Q: What surface does this nanobody cover on its target, a DUF2171 domain-containing protein from Deinococcus sp.?

The target sequence: MTNNDMGQSGMEAVDKALDQELRDAITEHLQVKDSNGEHVGTVDHMDGDRVKLTRSDSVDGQHHYLNLSDVKSADAVAVYLEKPRAELDFQTE

The starting nanobody: QVKLQQSGGGLVQPGGSLRLSCAASESISGRYRMGWYRQAPGNQRELVATITSGGTTNYADSVKGRFTISRDNAKNTVYLQMNNLEPGDTAVYYCNLLLAEGLGTFYKYWGQGTQVTVSS

Computed backbone of the complex, before any changes:
């Protein structure tokens, strides 16, 4: 681990900054909507390459997870998904 | 909403060349990354090449030296020049745009896909 990150690795650093900006945009409390605009959950936090959804907004009281690859966009209100609920792979731990 | 229209592709013999195009429906402001993914039957979609708003390019190891990504800002279009094609390059190629507009806002856009087939 470095306290003085090299930060100067050109091409790869630029790509990683955009990836990090994407991850930073997916924050706690955002609504999660499928491609039809239907509510499917609420963001708890990013867990690696998955979006972890809250238990309190879950039909079965369990955390469900969605792949980051299923995310189409986000703004200050919500995370919007690429597919309708029926085509999404909601995972549990 | 940005739409990505792909063109190019088709059937080519081994050793041949193709040029793929991906045109955005409007000028793109801000920080972005455009690129190409490909997916062959039975395989996961894989990254092929990317270019950022700043002009930085990256390539998958399997295509380095054979594929070149470039951008024409006046036409809002990115190109993938594919040279010395091999049967292993056969796949559906998808253009992708990741746009970061700031203030926690981002969008991903996908083109419709174009088939590239390398066969004798």
């Amino acid at each position: 681990m470095t306290n003085n990150d090299m930060g100067q690795s050109g091409m790869e650093a630029v790509d990683k900054a955009l990836d990090q900006e994407l991850r930073d945009a997916i924050t706690e409390h955002l609504q999660v909507k499928d491609s039809n605009g239907e509510h499917v959950g609420t963001v708890d936090h990013m867990d690696g390459d998955r979006v972890k959804l809250t238990r309190s907004d879950s039909v079965d009281g369990q955390h469900h997870y969605l792949n980051l690859s299923d995310v189409k966009s986000a703004d200050a209100v919500a995370v919007y998904l690429e597919k309708p609920r029926a085509e999404l792979d909601f995972q549990t731990e | 909403q940005v739409k990505l229209q792909q063109s190019g592709g088709g059937l080519v013999q081994p050793g041949g060349s193709l040029r793929l195009s991906c045109a955005a429906s409007e000028s793109i402001s801000g920080r972005y990354r455009m690129g190409w993914y490909r997916q062959a039957p039975g395989n996961q979609r894989e990254l092929v090449a990317t270019i950022t708003s700043g002009g930085t390019t990256n390539y998958a190891d399997s295509v380095k030296g054979r594929f070149t990504i470039s951008r024409d800002n006046a036409k809002n279009t990115v190109y993938l020049q594919m040279n010395n094609l091999e049967p292993g390059d056969t796949a559906v190629y998808y253009c992708n745009l990741l746009l970061a507009e700031g203030l926690g806002t981002f969008y991903k856009y996908w083109g419709q896909g174009t088939q590239v087939t390398v066969s004798s």

A: It covers a helical stretch where acidic D15, D19 and E21 lie beside hydrophobic V14, L18 and L22, plus a strand running through K72, S73 and A74. Numbering is sequential along each chain, not an antibody scheme. All structures and binding outcomes here are computed, not measured.

Q: The starting design is our reference. Its CDR3 residue Y107 rests on target S73. Does Y107->S strengthen or weaken the complex?

A: Neither, by prediction, so the reference stays. Serine only grazes target K72 and S73, while binder R33 gains a salt bridge to target D15. The ring appears dispensable.

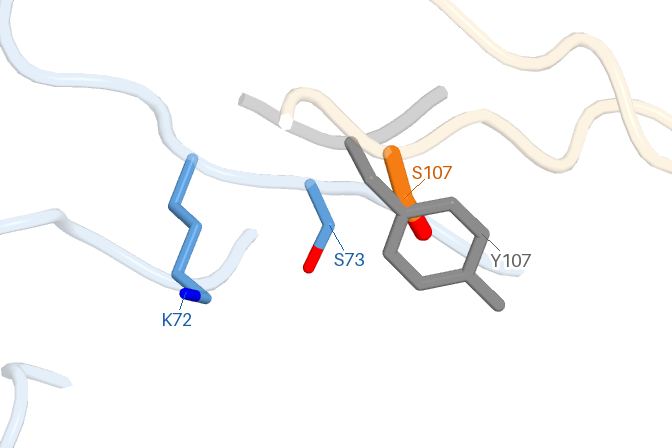
Y107->S beside target K72 and S73, with the old side chain gray, the new one orange and target residues blue. Throughout, dashed lines are the polar contacts of just the one model drawn; some don't hold up in repeat predictions, and the text doesn't count them.

Q: T52 in CDR2 lies against target V14. Is T52->W likely to hurt the interaction?

A: Yes, severely, the prediction says. No reliable pose emerges; tryptophan may be too bulky so near the target.

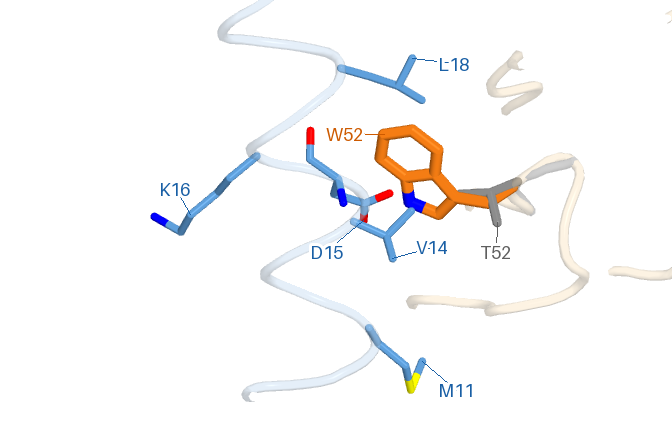
T52->W, overlaid on the earlier pose, near target V14, D15 and L18.

Q: K108 in CDR3 touches target V71 and K72, hydrogen-bonding to the backbone of both. How should K108->G rank against the reference?

A: Far below it in predicted binding, with no dependable pose. Glycine's flexibility may loosen the segment that pairs with the target strand.

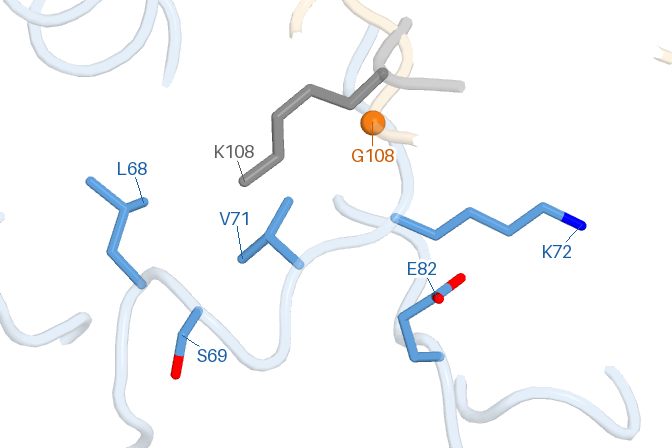
K108->G near target L68, V71 and K72.

Q: G54 in CDR2 has no consistent target contact. Estimate whether G54->E improves, impairs or maintains binding.

A: It is predicted to improve binding, and becomes the reference. E54 rests on target V14, and binder R33 gains a salt bridge to target D15. The benefit may come from reaching V14, since the new charge has no evident partner.

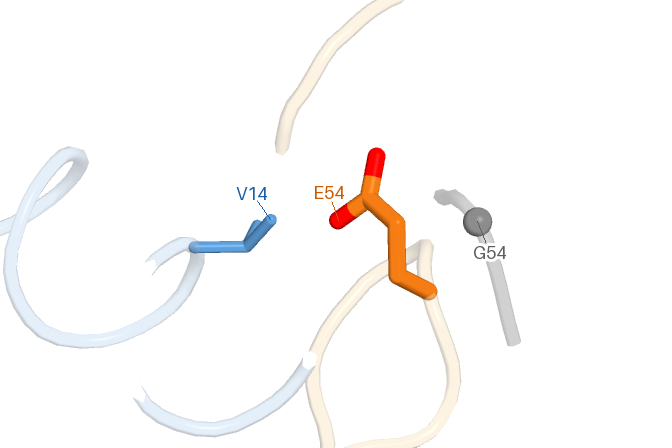
G54->E beside target V14.

Q: R31 in CDR1 forms a salt bridge with target E21. What affinity change is expected for R31->T?

A: A predicted decrease. Threonine touches target L18 but gives up the salt bridge, suggesting that this acidic spot prefers a positive partner.

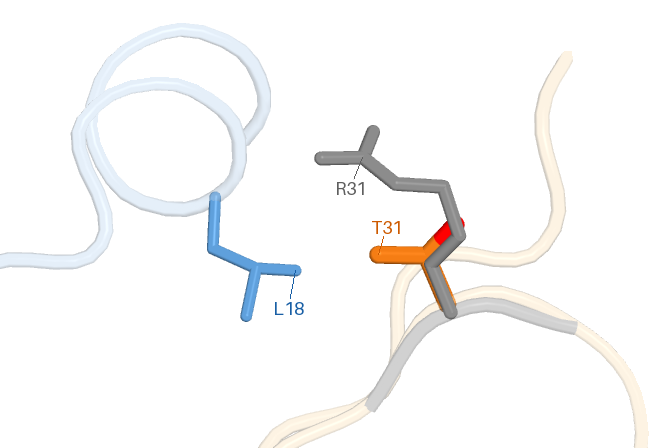
R31->T near target L18, with the old binder overlaid on the new pose.

Q: F106 in CDR3 nestles among target L22, A25, V71, S73 and A74, its backbone bonding to that of A74. Which way does affinity move with F106->T?

A: Sharply downward in the prediction, leaving no trustworthy pose. Threonine is probably too small and polar to fill the space between helix and strand.

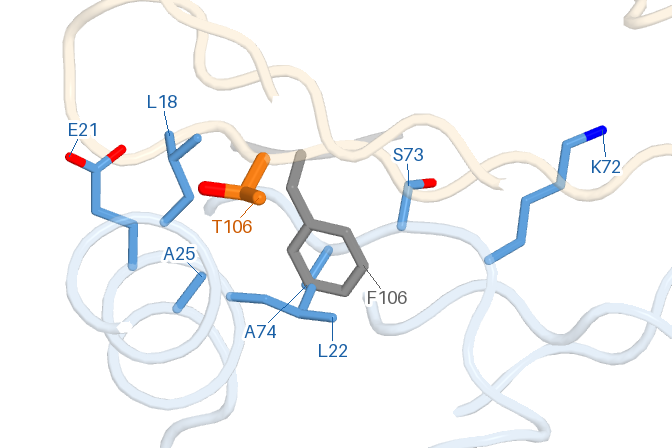
F106->T among target L22, A25, S73 and A74.

Q: Next is E54->G/A100->L/L103->S/K108->G. E54 touches target V14; in CDR3, A100 touches target E21, L103 has no steady partner, and K108 bonds to target V71 and K72. Is the complex stronger or weaker?

A: Much weaker, as modelled, with no settled pose. Glycine at 108 is damaging alone and could suffice, but this trial cannot separate the replacements.

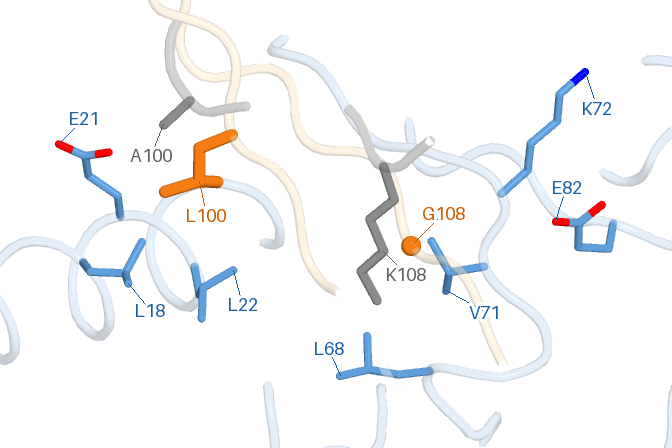
A100->L/K108->G near target E21, L22, V71 and K72.

Q: Starting from those same contacts, is E54->R/A100->F/L103->S/K108->L likely to do harm?

A: Yes, a large loss is predicted. Without a reliable pose, the contacts cannot show which replacement is responsible.

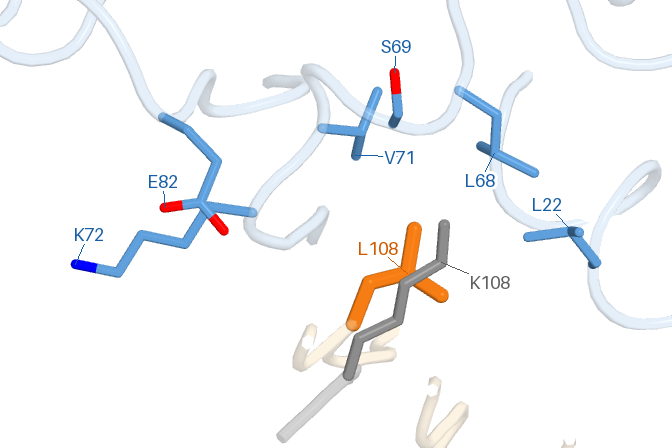
K108->L near target L68, V71 and K72.

Q: Where does K108->P rank, given lysine's bonds to the backbone of target V71 and K72?

A: Level with the reference in predicted binding, so lysine stays. Proline rests on V71 without either bond, and the pose shifts. Binder L98, T105 and F106 gain target D19, D75 and L18 respectively, while F106 leaves V71 and S73, and binder R33 loses target D15. Since proline is tolerated and glycine is not, backbone restraint may matter more here than charge.

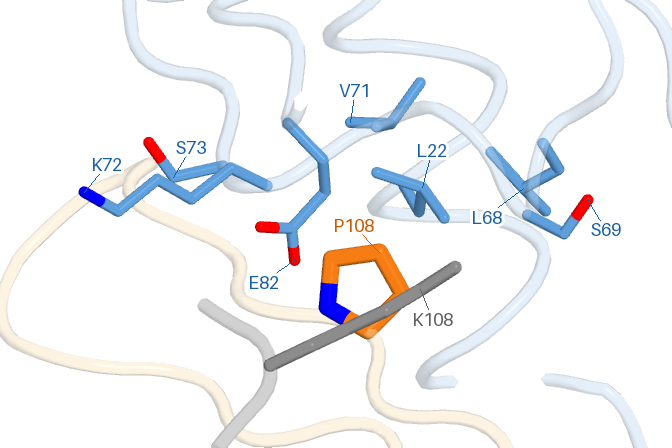
K108->P near target V71, K72 and S73.

Q: Binder T52 and G102 graze target D15 and E21 respectively, F106 sits between helix and strand, and Y107 meets target S73. What is your estimate for T52->I/G102->H/F106->L/Y107->F?

A: Binding is expected to be greatly impaired, and the pose is uncertain. Losing the F106 ring is a plausible cause, though it is not isolated here.

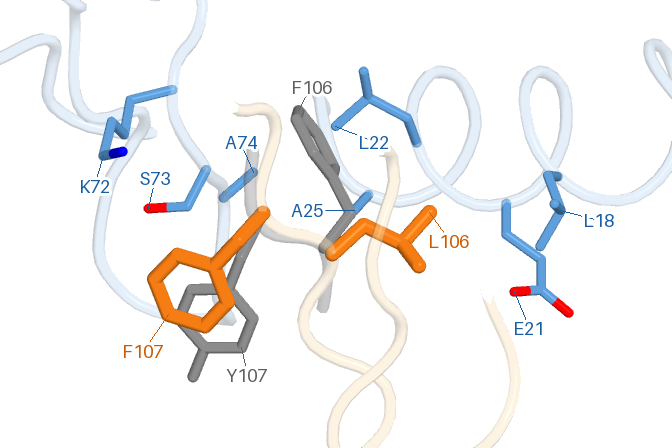
F106->L/Y107->F near target L22, A25, S73 and A74.

Q: Binder A100 touches target E21. What is the expected affinity change for A100->F alone?

A: A computed increase, making this the reference. F100 spreads over target L18, E21 and L22, probably covering hydrophobic helix surface that alanine cannot reach. Binder T52 also meets target L18, while N58 and K108 gain hydrogen bonds to target D15 and the L68 backbone respectively. The earlier losing combination therefore contains a replacement that helps by itself.

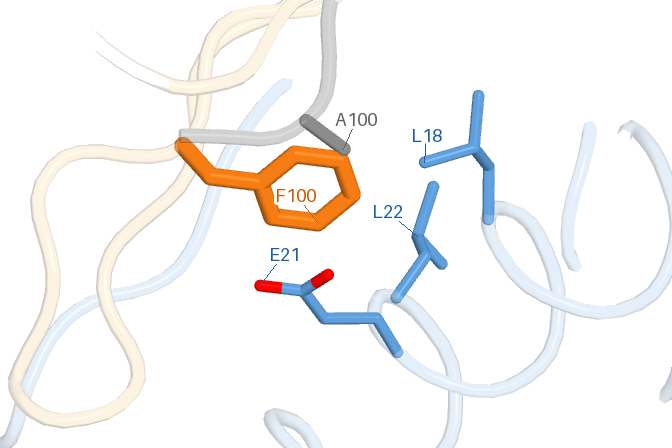
A100->F beside target L18, E21 and L22.

Q: In CDR2, T52 touches target L18, T57 grazes target M11 and N58 bonds to target D15; Y107 still meets target S73. Which direction does affinity take with T52->D/T57->E/N58->R/Y107->K?

A: Downward, by prediction. The pose shifts and all three CDR2 positions lose steady contact, while K107 keeps S73. The new charges may suit this partly hydrophobic, partly acidic patch poorly.

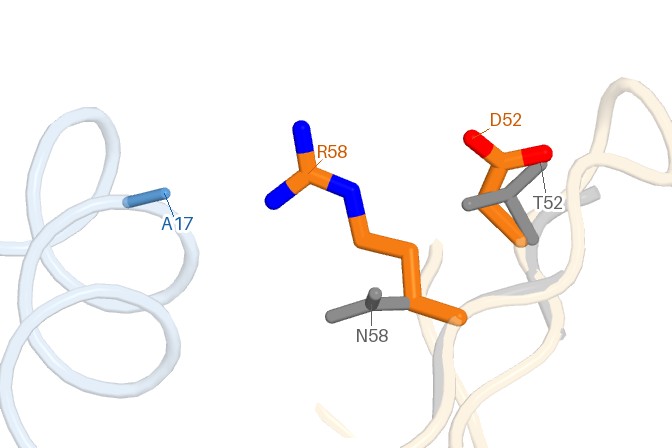
T52->D/N58->R near target A17, with the old binder overlaid on the new pose.

Q: R33 in CDR1 forms salt bridges with target D15 and D19. In CDR3, G104 skims target A25, A74 and D75, Y107 meets target S73, and K108 bonds to target L68, V71 and K72. Does R33->Y/G104->T/Y107->W/K108->Q strengthen or weaken the complex?

A: It strengthens it greatly in the prediction, and all four replacements enter the reference. Y33 lies along target D15, A17, L18 and E21, hydrogen-bonding to E21. T104 reaches target A76, W107 keeps S73, and Q108 preserves the bonds to the target backbone.

The pose shifts: binder L47 gains target V14, T50 bonds to target D15, and R31 settles against target E21. Binder T52, F106 and W110 lose target L18, S73 and E82 respectively. Broader helix coverage may explain the gain, but no single replacement can claim it.

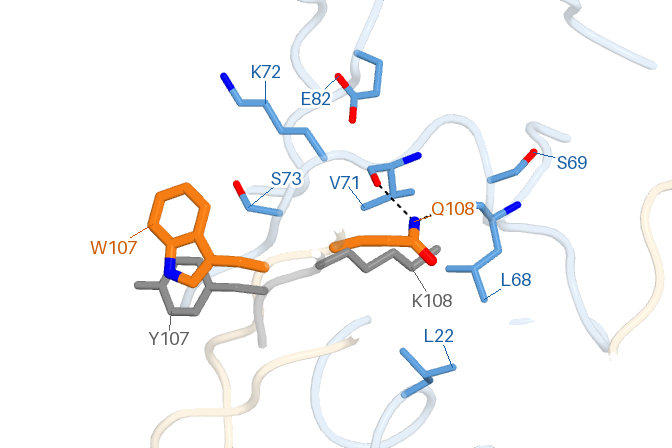
Y107->W/K108->Q near target L68, V71, K72 and S73.

Q: Binder L103 now brushes target D24 and A25. Would L103->I hurt?

A: No, predicted binding stays about the same, and the reference keeps leucine. Isoleucine only skims those residues and target E21, suggesting a peripheral position.

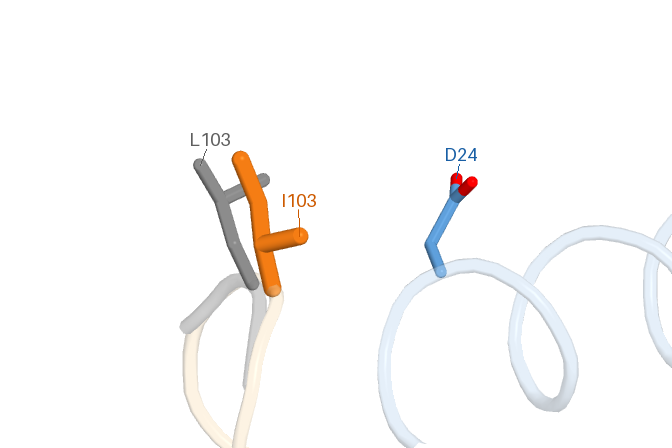
L103->I beside target D24.

Q: Binder R31 pairs with target E21, T50 bonds to target D15, Y59 grazes target V14, and F100 covers the helix. How does R31->K/T50->S/Y59->W/F100->Y rank?

A: Far below the reference, as computed, with no credible pose. A hydroxyl at 100 might sit badly against the target's leucines, but the cause is unresolved.

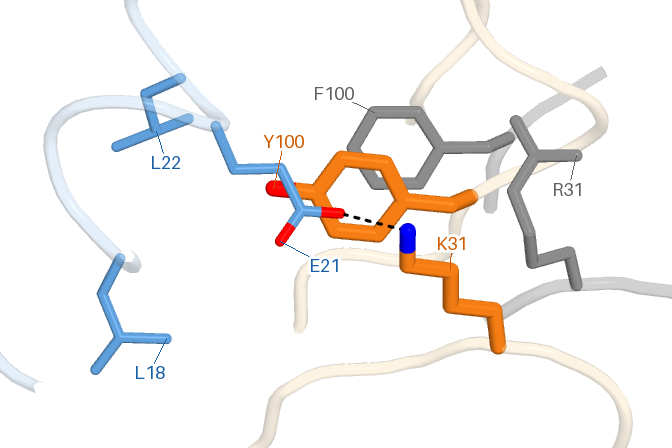
R31->K/F100->Y near target L18, E21 and L22.

Q: Binder Y33 spans target D15, A17, L18 and E21. Would you estimate that Y33->N improves, impairs or maintains binding?

A: It is predicted to impair it. Asparagine hydrogen-bonds to target D19 and E21 but loses the ring's broad contact. Among other changes, binder T50 loses its bond to D15, and binder L47 moves from target V14 to A17 and L18. Polar bonds apparently cannot replace aromatic coverage here.

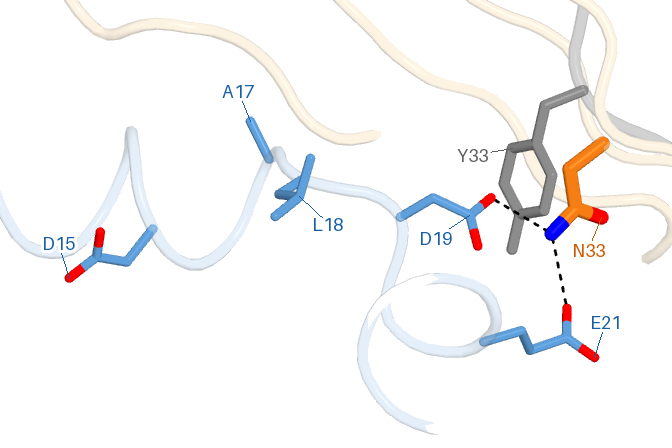
Y33->N among target D15, A17, L18, D19 and E21.

Q: Binder R31 both leans on target E21 and forms a salt bridge with it. What change is expected from R31->K alone?

A: None to speak of in predicted affinity, so arginine stays. Lysine keeps the salt bridge, though binder Y33 loses target A17. Together with the threonine trial, this suggests that positive charge is what counts.

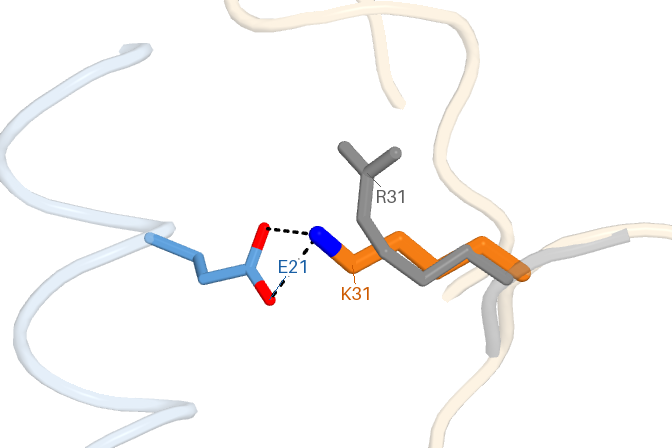
R31->K beside target E21.

Q: Binder T50 bonds to target D15, Y59 brushes target V14, T105 skims target A74 and D75, and F106 bridges helix and strand. Where does affinity go with T50->V/Y59->S/T105->S/F106->N?

A: Steeply downward in the prediction, with no dependable pose. A polar residue at 106 is suspect, as with threonine, although valine at 50 also removes a hydrogen-bonding hydroxyl.

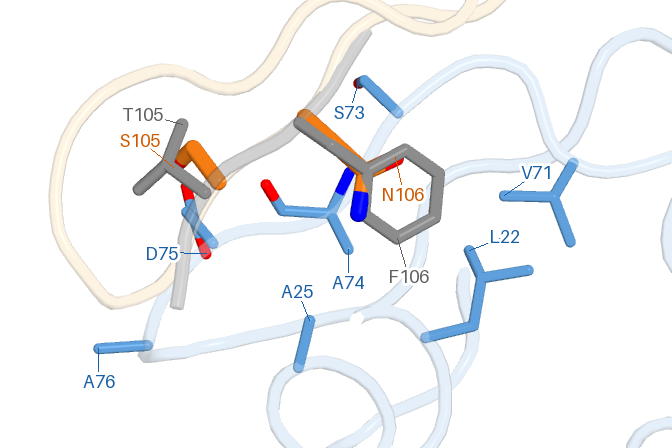
T105->S/F106->N, overlaid on the earlier pose, near target L22, A25, A74 and D75.

Q: Binder Y33 lies along the helix, T50 bonds to target D15, L98 in CDR3 touches target L18 and L22, and T105 skims the strand. Does Y33->M/T50->E/L98->Q/T105->V strengthen or weaken the complex?

A: It is predicted to weaken it greatly, leaving the pose unresolved. Glutamate might repel D15, and losing Y33 and L98 could uncover the helix, but these effects cannot be separated.

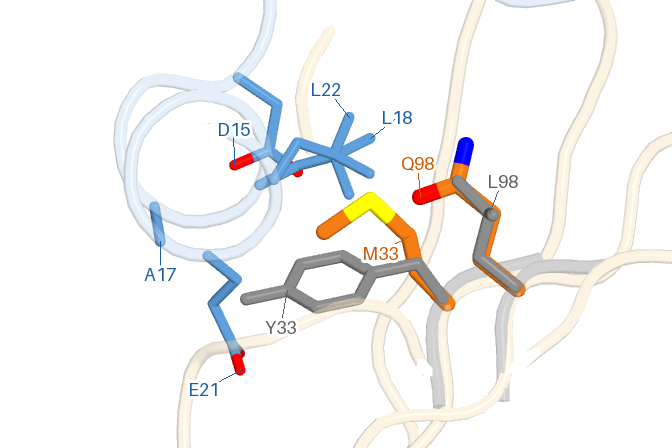
Y33->M/L98->Q, overlaid on the earlier pose, near target D15, L18, E21 and L22.

Q: Which design is best overall?

A: The one carrying R33->Y/G54->E/A100->F/G104->T/Y107->W/K108->Q. It is predicted to bind far better than the start, with a confidently modelled interface.

Its sequence: QVKLQQSGGGLVQPGGSLRLSCAASESISGRYYMGWYRQAPGNQRELVATITSEGTTNYADSVKGRFTISRDNAKNTVYLQMNNLEPGDTAVYYCNLLLFEGLTTFWQYWGQGTQVTVSS

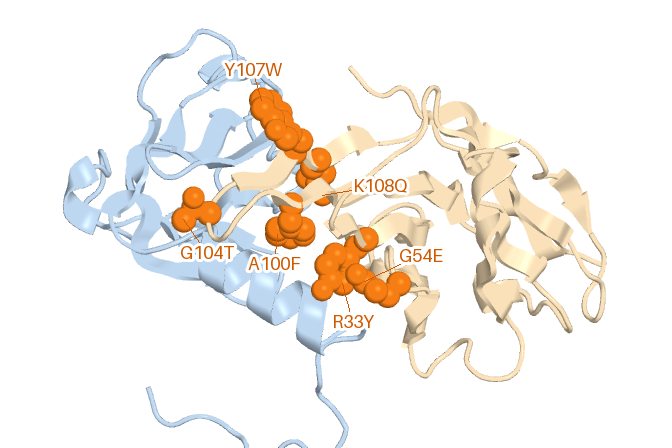
The whole final complex, with the target pale blue, the binder pale orange and side chains that differ from the start as orange spheres.

Q: What does this target want from a binder?

A: The predictions favor aromatic coverage of its helix: binder Y33 and F100 around target L18 and E21, with binder L98 alongside, and F106 between helix and strand. They also favor a positive side chain at binder 31 for target E21, and the best design hydrogen-bonds to target D15 through T50 and N58. Binder Q108 bonds to the target backbone without needing a charge. Binder E54 helps when introduced, though it is not among the main final contacts, and positions 103 and 107 seem more forgiving.

In the binder, the predictions argue against tryptophan at 52, glycine at 108, several new charges at once in CDR2, and small polar residues at 31, 33 or 106.